The starting design was a 93-residue helical minibinder set against cytochrome b-c1 complex subunit 7, a component of mitochondrial respiratory complex III.

Target sequence: LAFSEPAYLAVSATSRLLEGFRKWYYNAAGFNKLEGLMRDDTMYEDADVKEALKRIPENVYNDRMFRIKRALDLSLKHQILPKEQWTKYEEDVPYLGPYLKEVIREKKEREEWERKY

Starting binder sequence: SEEEEAEEEAALRELRKLLELMRDRLRRMRMRQRHGLLRMSPREKRRAKRFLRRTRRGLRILRRLYPDSRRIQRQFDRAEEVLDEIEEVVDEA

This is the structural model for those sequences.
Amino acid sequence: LAFSEPAYLAVSATSRLLEGFRKWYYNAAGFNKLEGLMRDDTMYEDADVKEALKRIPENVYNDRMFRIKRALDLSLKHQILPKEQWTKYEEDVPYLGPYLKEVIREKKEREEWERKY
Amino acid sequence: SEEEEAEEEAALRELRKLLELMRDRLRRMRMRQRHGLLRMSPREKRRAKRFLRRTRRGLRILRRLYPDSRRIQRQFDRAEEVLDEIEEVVDEA
């Protein structure tokens, strides 16, 4: 009884502390706030990512291209976006991740087939 | 116990999200570095170093809350490694 209740409450509170720290880090690191980037914009374009990029909708791809070009231009000019244009946490949608997962899954299935034959 | 395992898994989920963010920061810095656009004034480097110190301090405090979980400690170790890489990039900027 004494072991379960105090330990449970303390550990439950600690995971909330980790969540708070993660959210603090996101905001304090200046991720998408200053450059207008989303997290998926900066994935290194290996073969799998390049394939995933071919599959996203054209408008999503074009928006990505615009955000990257804008961020690089701001870096060149040593400028930042006006605060009202900063990317909010909820707007940072993982638009490429799902496609990458599918590409990786298909690659594993193909490799399994090739090993058999 | 099941409760301890469930809470360990919750902590691991949050740490994986945090690690993804730290790796994303490193990716952003490396992207700018590849384009020759990662240049930092001494003031900017000092600010970046202060932020790294605050982040490491937070990690040190938080990891003490999980002294008996080797899995959790390994994730904190990985986060420190990413912060070391970020600092290397700052130093070179």
């Amino acid at each position: 009884l004494a072991f379960s209740e105090p330990a449970y409450l303390a550990v439950s509170a600690t995971s909330r502390l980790l969540e708070g720290f993660r959210k603090w880090y996101y905001n304090a690191a200046g991720f998408n706030k200053l450059e207008g980037l989303m997290r998926d914009d900066t994935m290194y374009e290996d073969a799998d990512v390049k394939e995933a990029l071919k599959r996203i909708p054209e408008n999503v791809y074009n928006d990505r291209m615009f955000r990257i070009k804008r961020a690089l231009d701001l870096s060149l000019k040593h400028q930042i976006l006006p605060k009202e244009q900063w990317t909010k946490y909820e707007e940072d949608v993982p638009y490429l991740g799902p496609y990458l997962k599918e590409v990786i899954r298909e690659k594993k299935e193909r490799e399994e087939w090739e090993r058999k034959y | 116990s099941e409760e301890e395992e469930a809470e360990e898994e919750a902590a691991l989920r949050e740490l994986r999200k945090l690690l993804e963010l730290m790796r994303d920061r490193l990716r952003r810095m490396r992207m700018r570095q590849r384009h020759g656009l990662l240049r930092m004034s001494p003031r900017e480097k000092r600010r970046a170093k202060r932020f790294l110190r605050r982040t490491r301090r937070g990690l040190r405090i938080l990891r003490r809350l999980y002294p008996d979980s080797r899995r959790i400690q390994r994730q904190f170790d990985r986060a420190e490694e990413v912060l070391d890489e970020i600092e290397e990039v700052v130093d070179e900027a």

All structures and outcomes described here were predicted computationally, and none was verified by measurement.

The binder's first helix ran along the target. Binder Glu14 formed a salt bridge with target Arg22, while binder Leu18 and Leu21 lay against a patch made of target Phe21, Arg22, Tyr25 and Tyr26. Farther along, binder Arg28 and Arg32 paired with target Glu35, and binder Leu37, in the following loop, reached target Leu72, Ser75 and Leu76. The second helix covered a largely hydrophobic stretch that included target Leu17, Phe21 and Trp24, and binder Tyr66, just beyond it, hydrogen-bonded to target Thr14. Each round made substitutions in the parent, meaning the best design up to that point.

## Round 1

With p.Leu21Glu/p.Thr55Val, the modelled interaction got much weaker. Binder Leu21 had rested against target Arg22, Tyr25 and Tyr26, and binder Thr55 had met Tyr25 from the second helix. The variant could not be placed reliably on the target. Burying a carboxylate beside aromatic rings was a plausible cost, although the two substitutions were not tested separately.

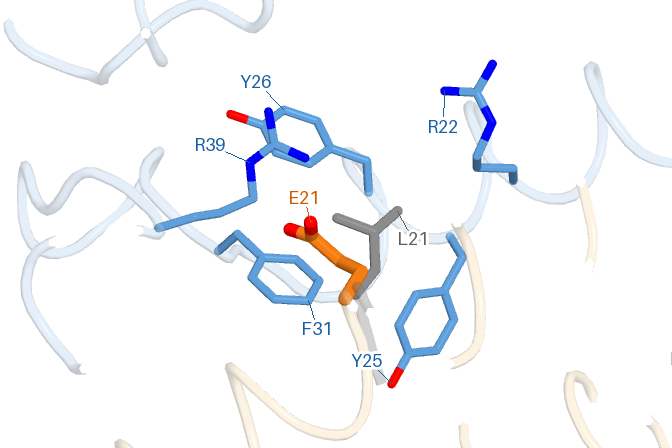
The p.Leu21Glu variant laid onto the parent's pose near target Arg22, Tyr25 and Tyr26, with the old side chain gray, the new one orange and target residues blue. Throughout, dashed lines are the polar contacts of just the one model drawn; some don't hold up in repeat predictions, and the text doesn't count them.

## Round 2

The substitution p.Arg25Pro made the modelled interaction far weaker. Binder Arg25 had touched target Ala29 and Phe31 and hydrogen-bonded to the Ala29 backbone; with proline, no convincing arrangement emerged. Proline cannot donate that bond, and it probably also disturbed the first helix.

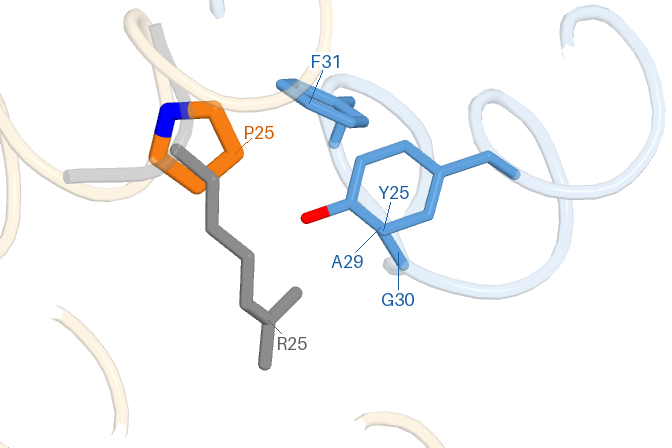
The p.Arg25Pro variant laid onto the parent's pose beside target Tyr25, Ala29 and Phe31.

## Round 3

A much weaker modelled interaction followed p.Thr55Trp. The small binder threonine had sat against target Tyr25, whereas the tryptophan variant had no dependable placement. The bulky indole probably did not fit between the second helix and the target's aromatic surface.

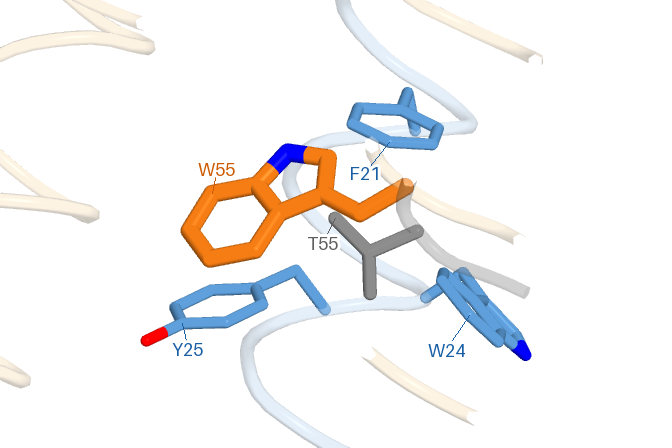
Binder p.Thr55Trp with target Phe21, Trp24 and Tyr25.

## Round 4

Together, p.Glu3Asn/p.Ala10Thr/p.Ala11Tyr left the modelled interaction about the same. Before and after, binder position 3 made no lasting contact and position 10 only grazed target Ser15. Binder Ala11 had scarcely reached target Leu18, while Tyr11 lay against target Thr14, Ser15 and Leu18. However, binder Tyr66 lost its contact with that leucine and its bond to the Thr14 backbone, which may have offset the gain. The parent was retained.

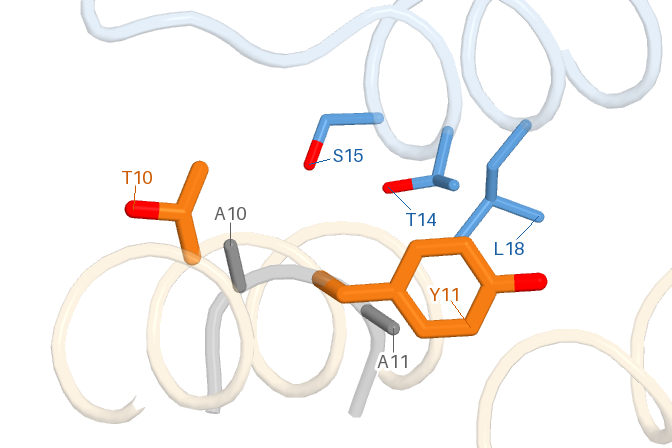
Binder p.Ala10Thr/p.Ala11Tyr with target Thr14, Ser15 and Leu18.

## Round 5

After p.Tyr66Asn, the modelled interaction was essentially unchanged. The binder's new asparagine still hydrogen-bonded to target Thr14, but gave up the backbone bond and the ring's packing against target Thr14 and Leu18. New contacts from binder Glu7 to target Ser12 and binder Phe76 to target Leu18 may have compensated. The substitution was not kept.

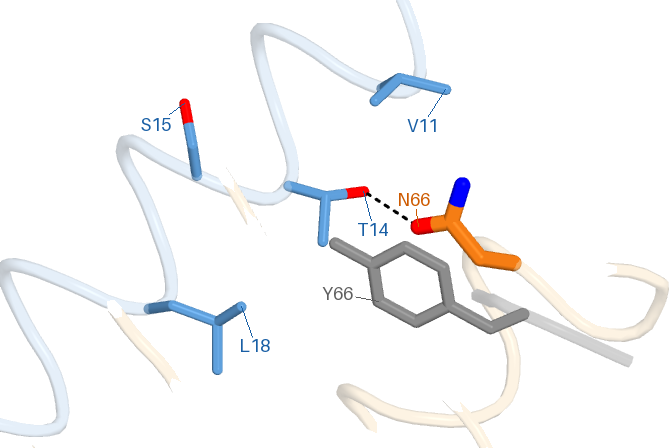
Binder p.Tyr66Asn near target Thr14 and Leu18.

## Round 6

The combination p.Ala10Thr/p.Glu14Phe/p.Leu37His weakened the modelled interaction sharply, leaving no trustworthy pose. Phenylalanine removed the binder charge that had paired with target Arg22, and histidine put a polar ring where the binder's loop had met target Leu72 and Leu76. Either could have been responsible, while the peripheral Thr10, tolerated in round 4, seemed a less likely cause.

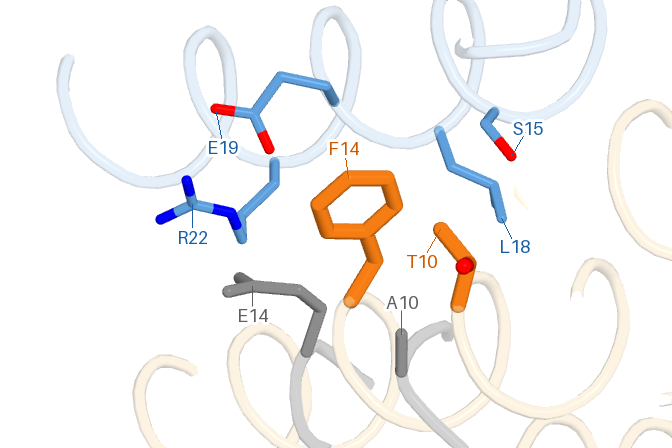
Binder p.Ala10Thr/p.Glu14Phe with target Ser15, Leu18, Glu19 and Arg22.

## Round 7

With p.Asp24Asn/p.Arg28His/p.Met31Phe, the modelled interaction got stronger. Binder Met31 had touched target Thr42, and phenylalanine extended that contact to target Ile68 and Leu72. Binder His28 stayed against target Phe31 and Asn32 and replaced the salt bridge to Glu35 with a hydrogen bond, losing arginine's bonds to target Asn32 and the Leu37 backbone. Binder Asn24 remained on target Arg39 but left target Phe31.

Better hydrophobic coverage was a reasonable explanation, though no single substitution could be credited. All three were carried forward in the new parent.

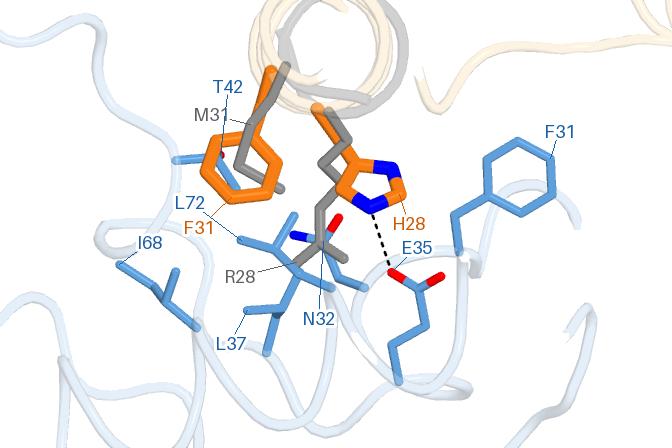
Binder p.Arg28His/p.Met31Phe with target Phe31, Asn32, Glu35, Thr42, Ile68 and Leu72.

## Round 8

Introducing p.Leu59Met made no appreciable difference to the modelled interaction. Both side chains reached from the binder's second helix to target Phe21, suggesting that a flexible hydrophobic residue of similar size served equally well. The parent kept leucine.

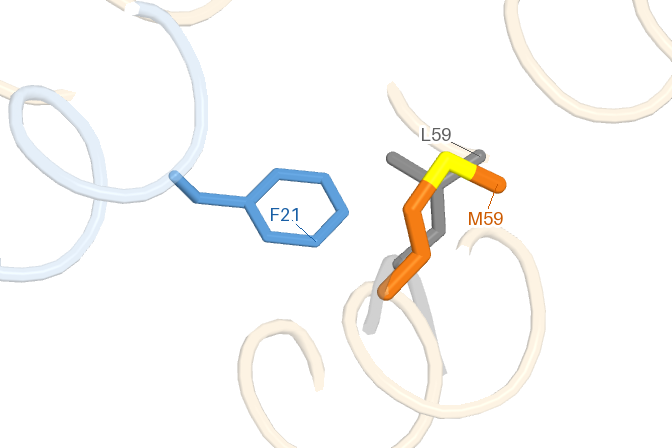
Binder p.Leu59Met beside target Phe21.

## Round 9

Under p.Met22Gly, the modelled interaction held steady. Binder Met22 had leaned on target Tyr25, which glycine hardly reached. That contact appeared dispensable, perhaps because other binder residues also covered the ring. Glycine was not adopted.

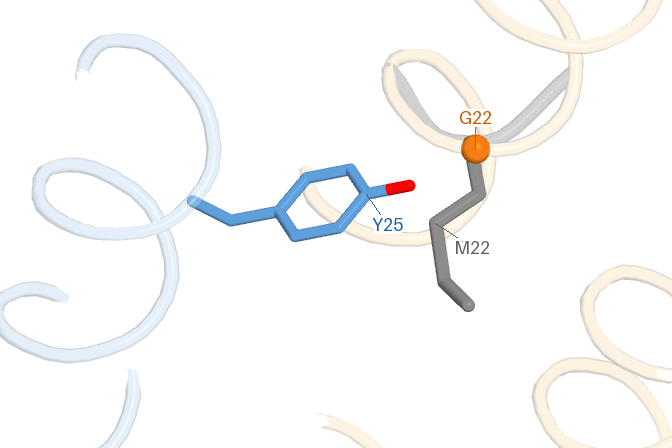
Binder p.Met22Gly beside target Tyr25.

## Round 10

The pair p.Leu18Tyr/p.Tyr66Asn gave a far weaker modelled interaction. Binder Leu18 had nestled against target Phe21, Arg22 and Tyr25, but tyrosine met target Leu18 instead, and binder Asn66 made no stable contact. Because p.Tyr66Asn alone had been tolerated in the earlier parent, the likelier cause was a tyrosine too large for the leucine's site.

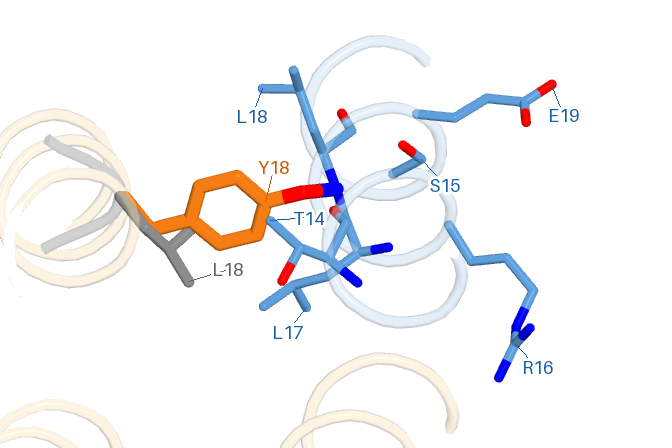
Binder p.Leu18Tyr, with the parent laid onto the new pose, near target Thr14 through Glu19.

## Round 11

Adding a hydroxyl through p.Phe31Tyr made the modelled interaction weaker. The binder's ring kept target Thr42 but lost Ile68 and Leu72, and binder His28 lost its hydrogen bond to target Glu35. The polar group was probably unwelcome against those aliphatic side chains.

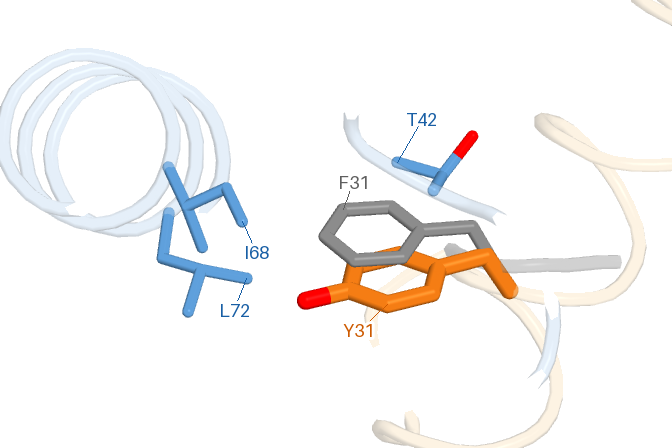
Binder p.Phe31Tyr with target Thr42, Ile68 and Leu72.

## Round 12

After p.Glu7Leu/p.Arg32Asn/p.His35Ile, the modelled interaction got weaker. Binder Leu7 settled against target Val11, and binder Ile35 kept histidine's contact with target Leu72. Binder Asn32, however, could not maintain the salt bridge to target Glu35, and binder Phe31 slipped off Leu72. Either loss might have mattered, but the substitutions' effects could not be separated.

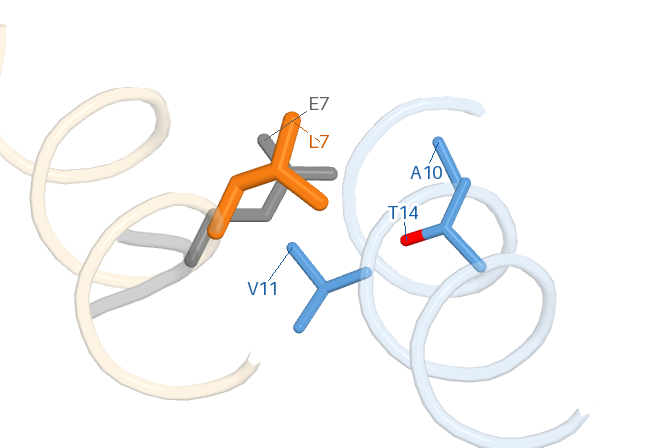
Binder p.Glu7Leu with target Ala10, Val11 and Thr14.

## Round 13

Combining p.Phe31Ile/p.Leu59Trp greatly weakened the modelled interaction, and no reliable complex was predicted. Isoleucine may have been too short to span target Thr42, Ile68 and Leu72 as the binder's phenylalanine had, while tryptophan may have crowded target Phe21, where leucine and methionine had both fitted.

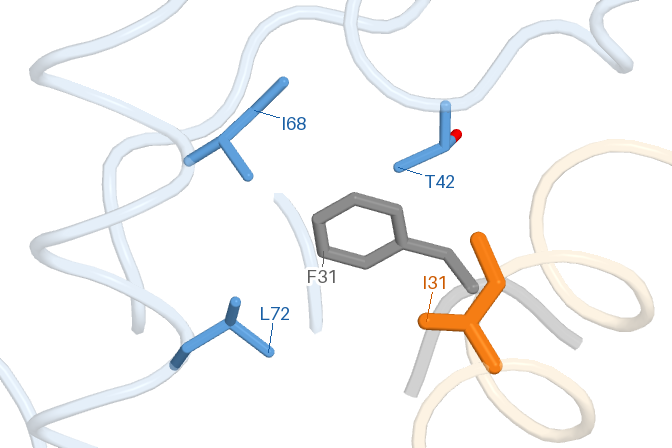
Binder p.Phe31Ile with target Thr42, Ile68 and Leu72.

## Round 14

With p.Arg27Pro/p.Arg32Lys, the modelled interaction became much weaker and the binder's placement uncertain. Binder Arg27 had hydrogen-bonded to the backbone of target Arg39 and lain along Thr42 and Met43. Lysine preserved the charge that had paired binder position 32 with target Glu35, so suspicion fell mainly on another proline inside the first helix.

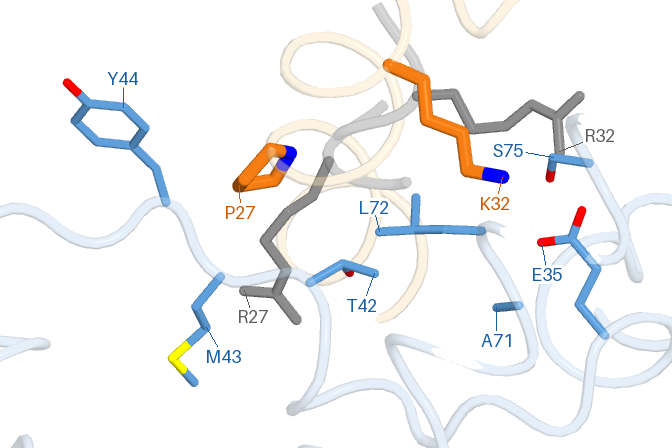
The p.Arg27Pro/p.Arg32Lys variant laid onto the parent's pose near target Glu35, Thr42 and Met43.

## Round 15

The substitutions p.Asn24Tyr/p.Arg32Thr left the modelled interaction much as it was, and were not kept. Binder Tyr24 touched target Arg39 as asparagine had, while binder Thr32 had no persistent partner. The salt bridge to target Glu35 therefore seemed nonessential here, which cautioned against blaming round 12 on its loss alone.

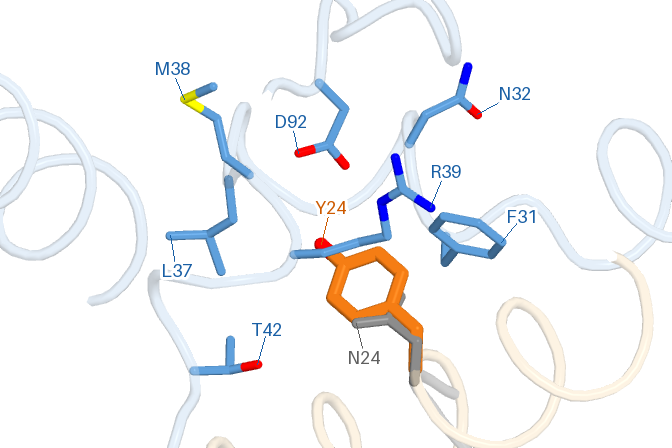
Binder p.Asn24Tyr near target Phe31, Asn32 and Arg39.

## Round 16

On making p.Tyr66Asp, the modelled interaction stayed about level. Aspartate only brushed target Thr14, giving up tyrosine's hydrogen bond and packing, while binder Leu65 picked up target Leu17. As in round 5, this loop position appeared tolerant. The parent stayed the same.

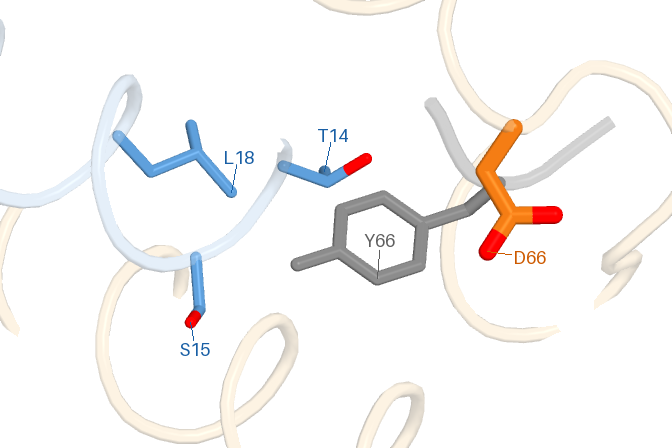
Binder p.Tyr66Asp with target Thr14, Ser15 and Leu18.

## Round 17

The pair p.Arg25His/p.Leu37Val strengthened the modelled interaction. Binder His25 kept arginine's contacts with target Ala29 and Phe31 and added both packing and a hydrogen bond to target Tyr25. Binder Val37 held target Ser75 and Leu76 but no longer reached Leu72. A compact polar ring plausibly suited the aromatic surroundings of position 25, although valine's share was unknown. Both substitutions entered the parent.

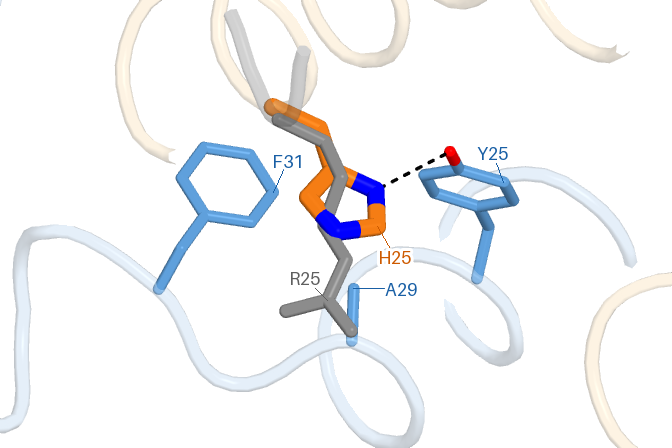
Binder p.Arg25His with target Tyr25, Ala29 and Phe31.

## Round 18

With p.Glu20Trp, the modelled interaction grew weaker. Binder Glu20 had formed a salt bridge with target Arg39, whereas tryptophan merely lay against it. Charge pairing was apparently worth more there than a large ring.

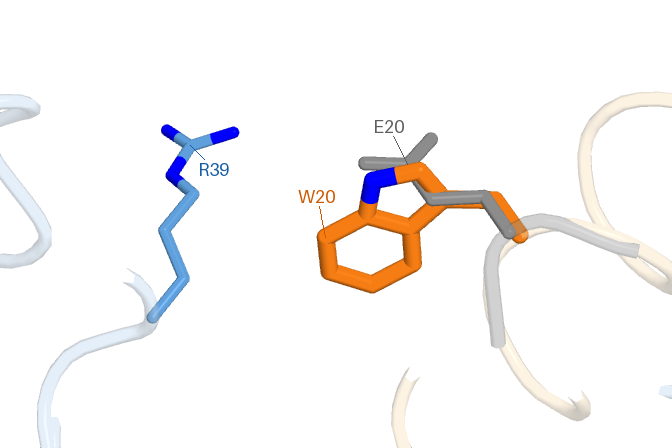
Binder p.Glu20Trp beside target Arg39.

## Round 19

The substitution p.Leu18Ile made the modelled interaction much stronger, and it was kept. Binder Ile18 retained target Phe21 and Arg22 and added target Leu18. Elsewhere, binder His28 gained a hydrogen bond to the backbone of target Phe31, and close like-charge approaches disappeared between binder Glu14 and target Glu19 and between binder Lys17 and target Arg22. Moving the side chain's branch point may have let the whole helix sit more comfortably.

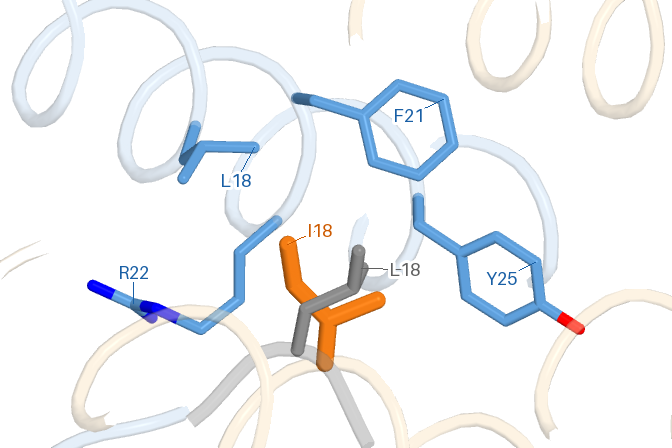
Binder p.Leu18Ile with target Leu18, Phe21, Arg22 and Tyr25.

## The resulting design

The best design carried p.Leu18Ile/p.Asp24Asn/p.Arg25His/p.Arg28His/p.Met31Phe/p.Leu37Val. Its interface was confidently predicted, and its modelled interaction was far stronger than that of the starting design.

Final binder sequence: SEEEEAEEEAALRELRKILELMRNHLRHMRFRQRHGVLRMSPREKRRAKRFLRRTRRGLRILRRLYPDSRRIQRQFDRAEEVLDEIEEVVDEA

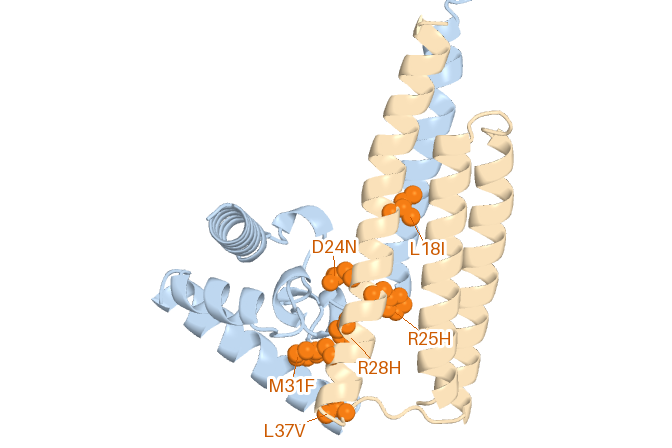
The final complex, with the target pale blue, the binder pale orange and side chains that differ from the start shown as orange spheres.

## What the predictions favored

The predictions favored medium-sized aliphatic residues, binder Ile18 and Leu21, against the target surface running from Leu18 to Tyr26. Binder Phe51, a small Thr55, Leu59 and Leu62 flanked that patch from the second helix. Around target Tyr25, Phe31, Glu35 and Arg39, the preferred design used compact hydrogen-bonding residues, binder Asn24, His25 and His28, although each arrived with other substitutions. A nonpolar ring at binder position 31 suited target Ile68 and Leu72. Acidic side chains faced the target's arginines, with clearer support for binder Glu20 than for Glu14. Binder positions 22 and 66 tolerated losing contacts.

The predictions disfavored proline within the first helix, tryptophan at binder positions 20 and 55, and tyrosine at 31. Combined substitutions also argued, less directly, against bulky aromatics at binder positions 18 and 59 and a negative charge at 21.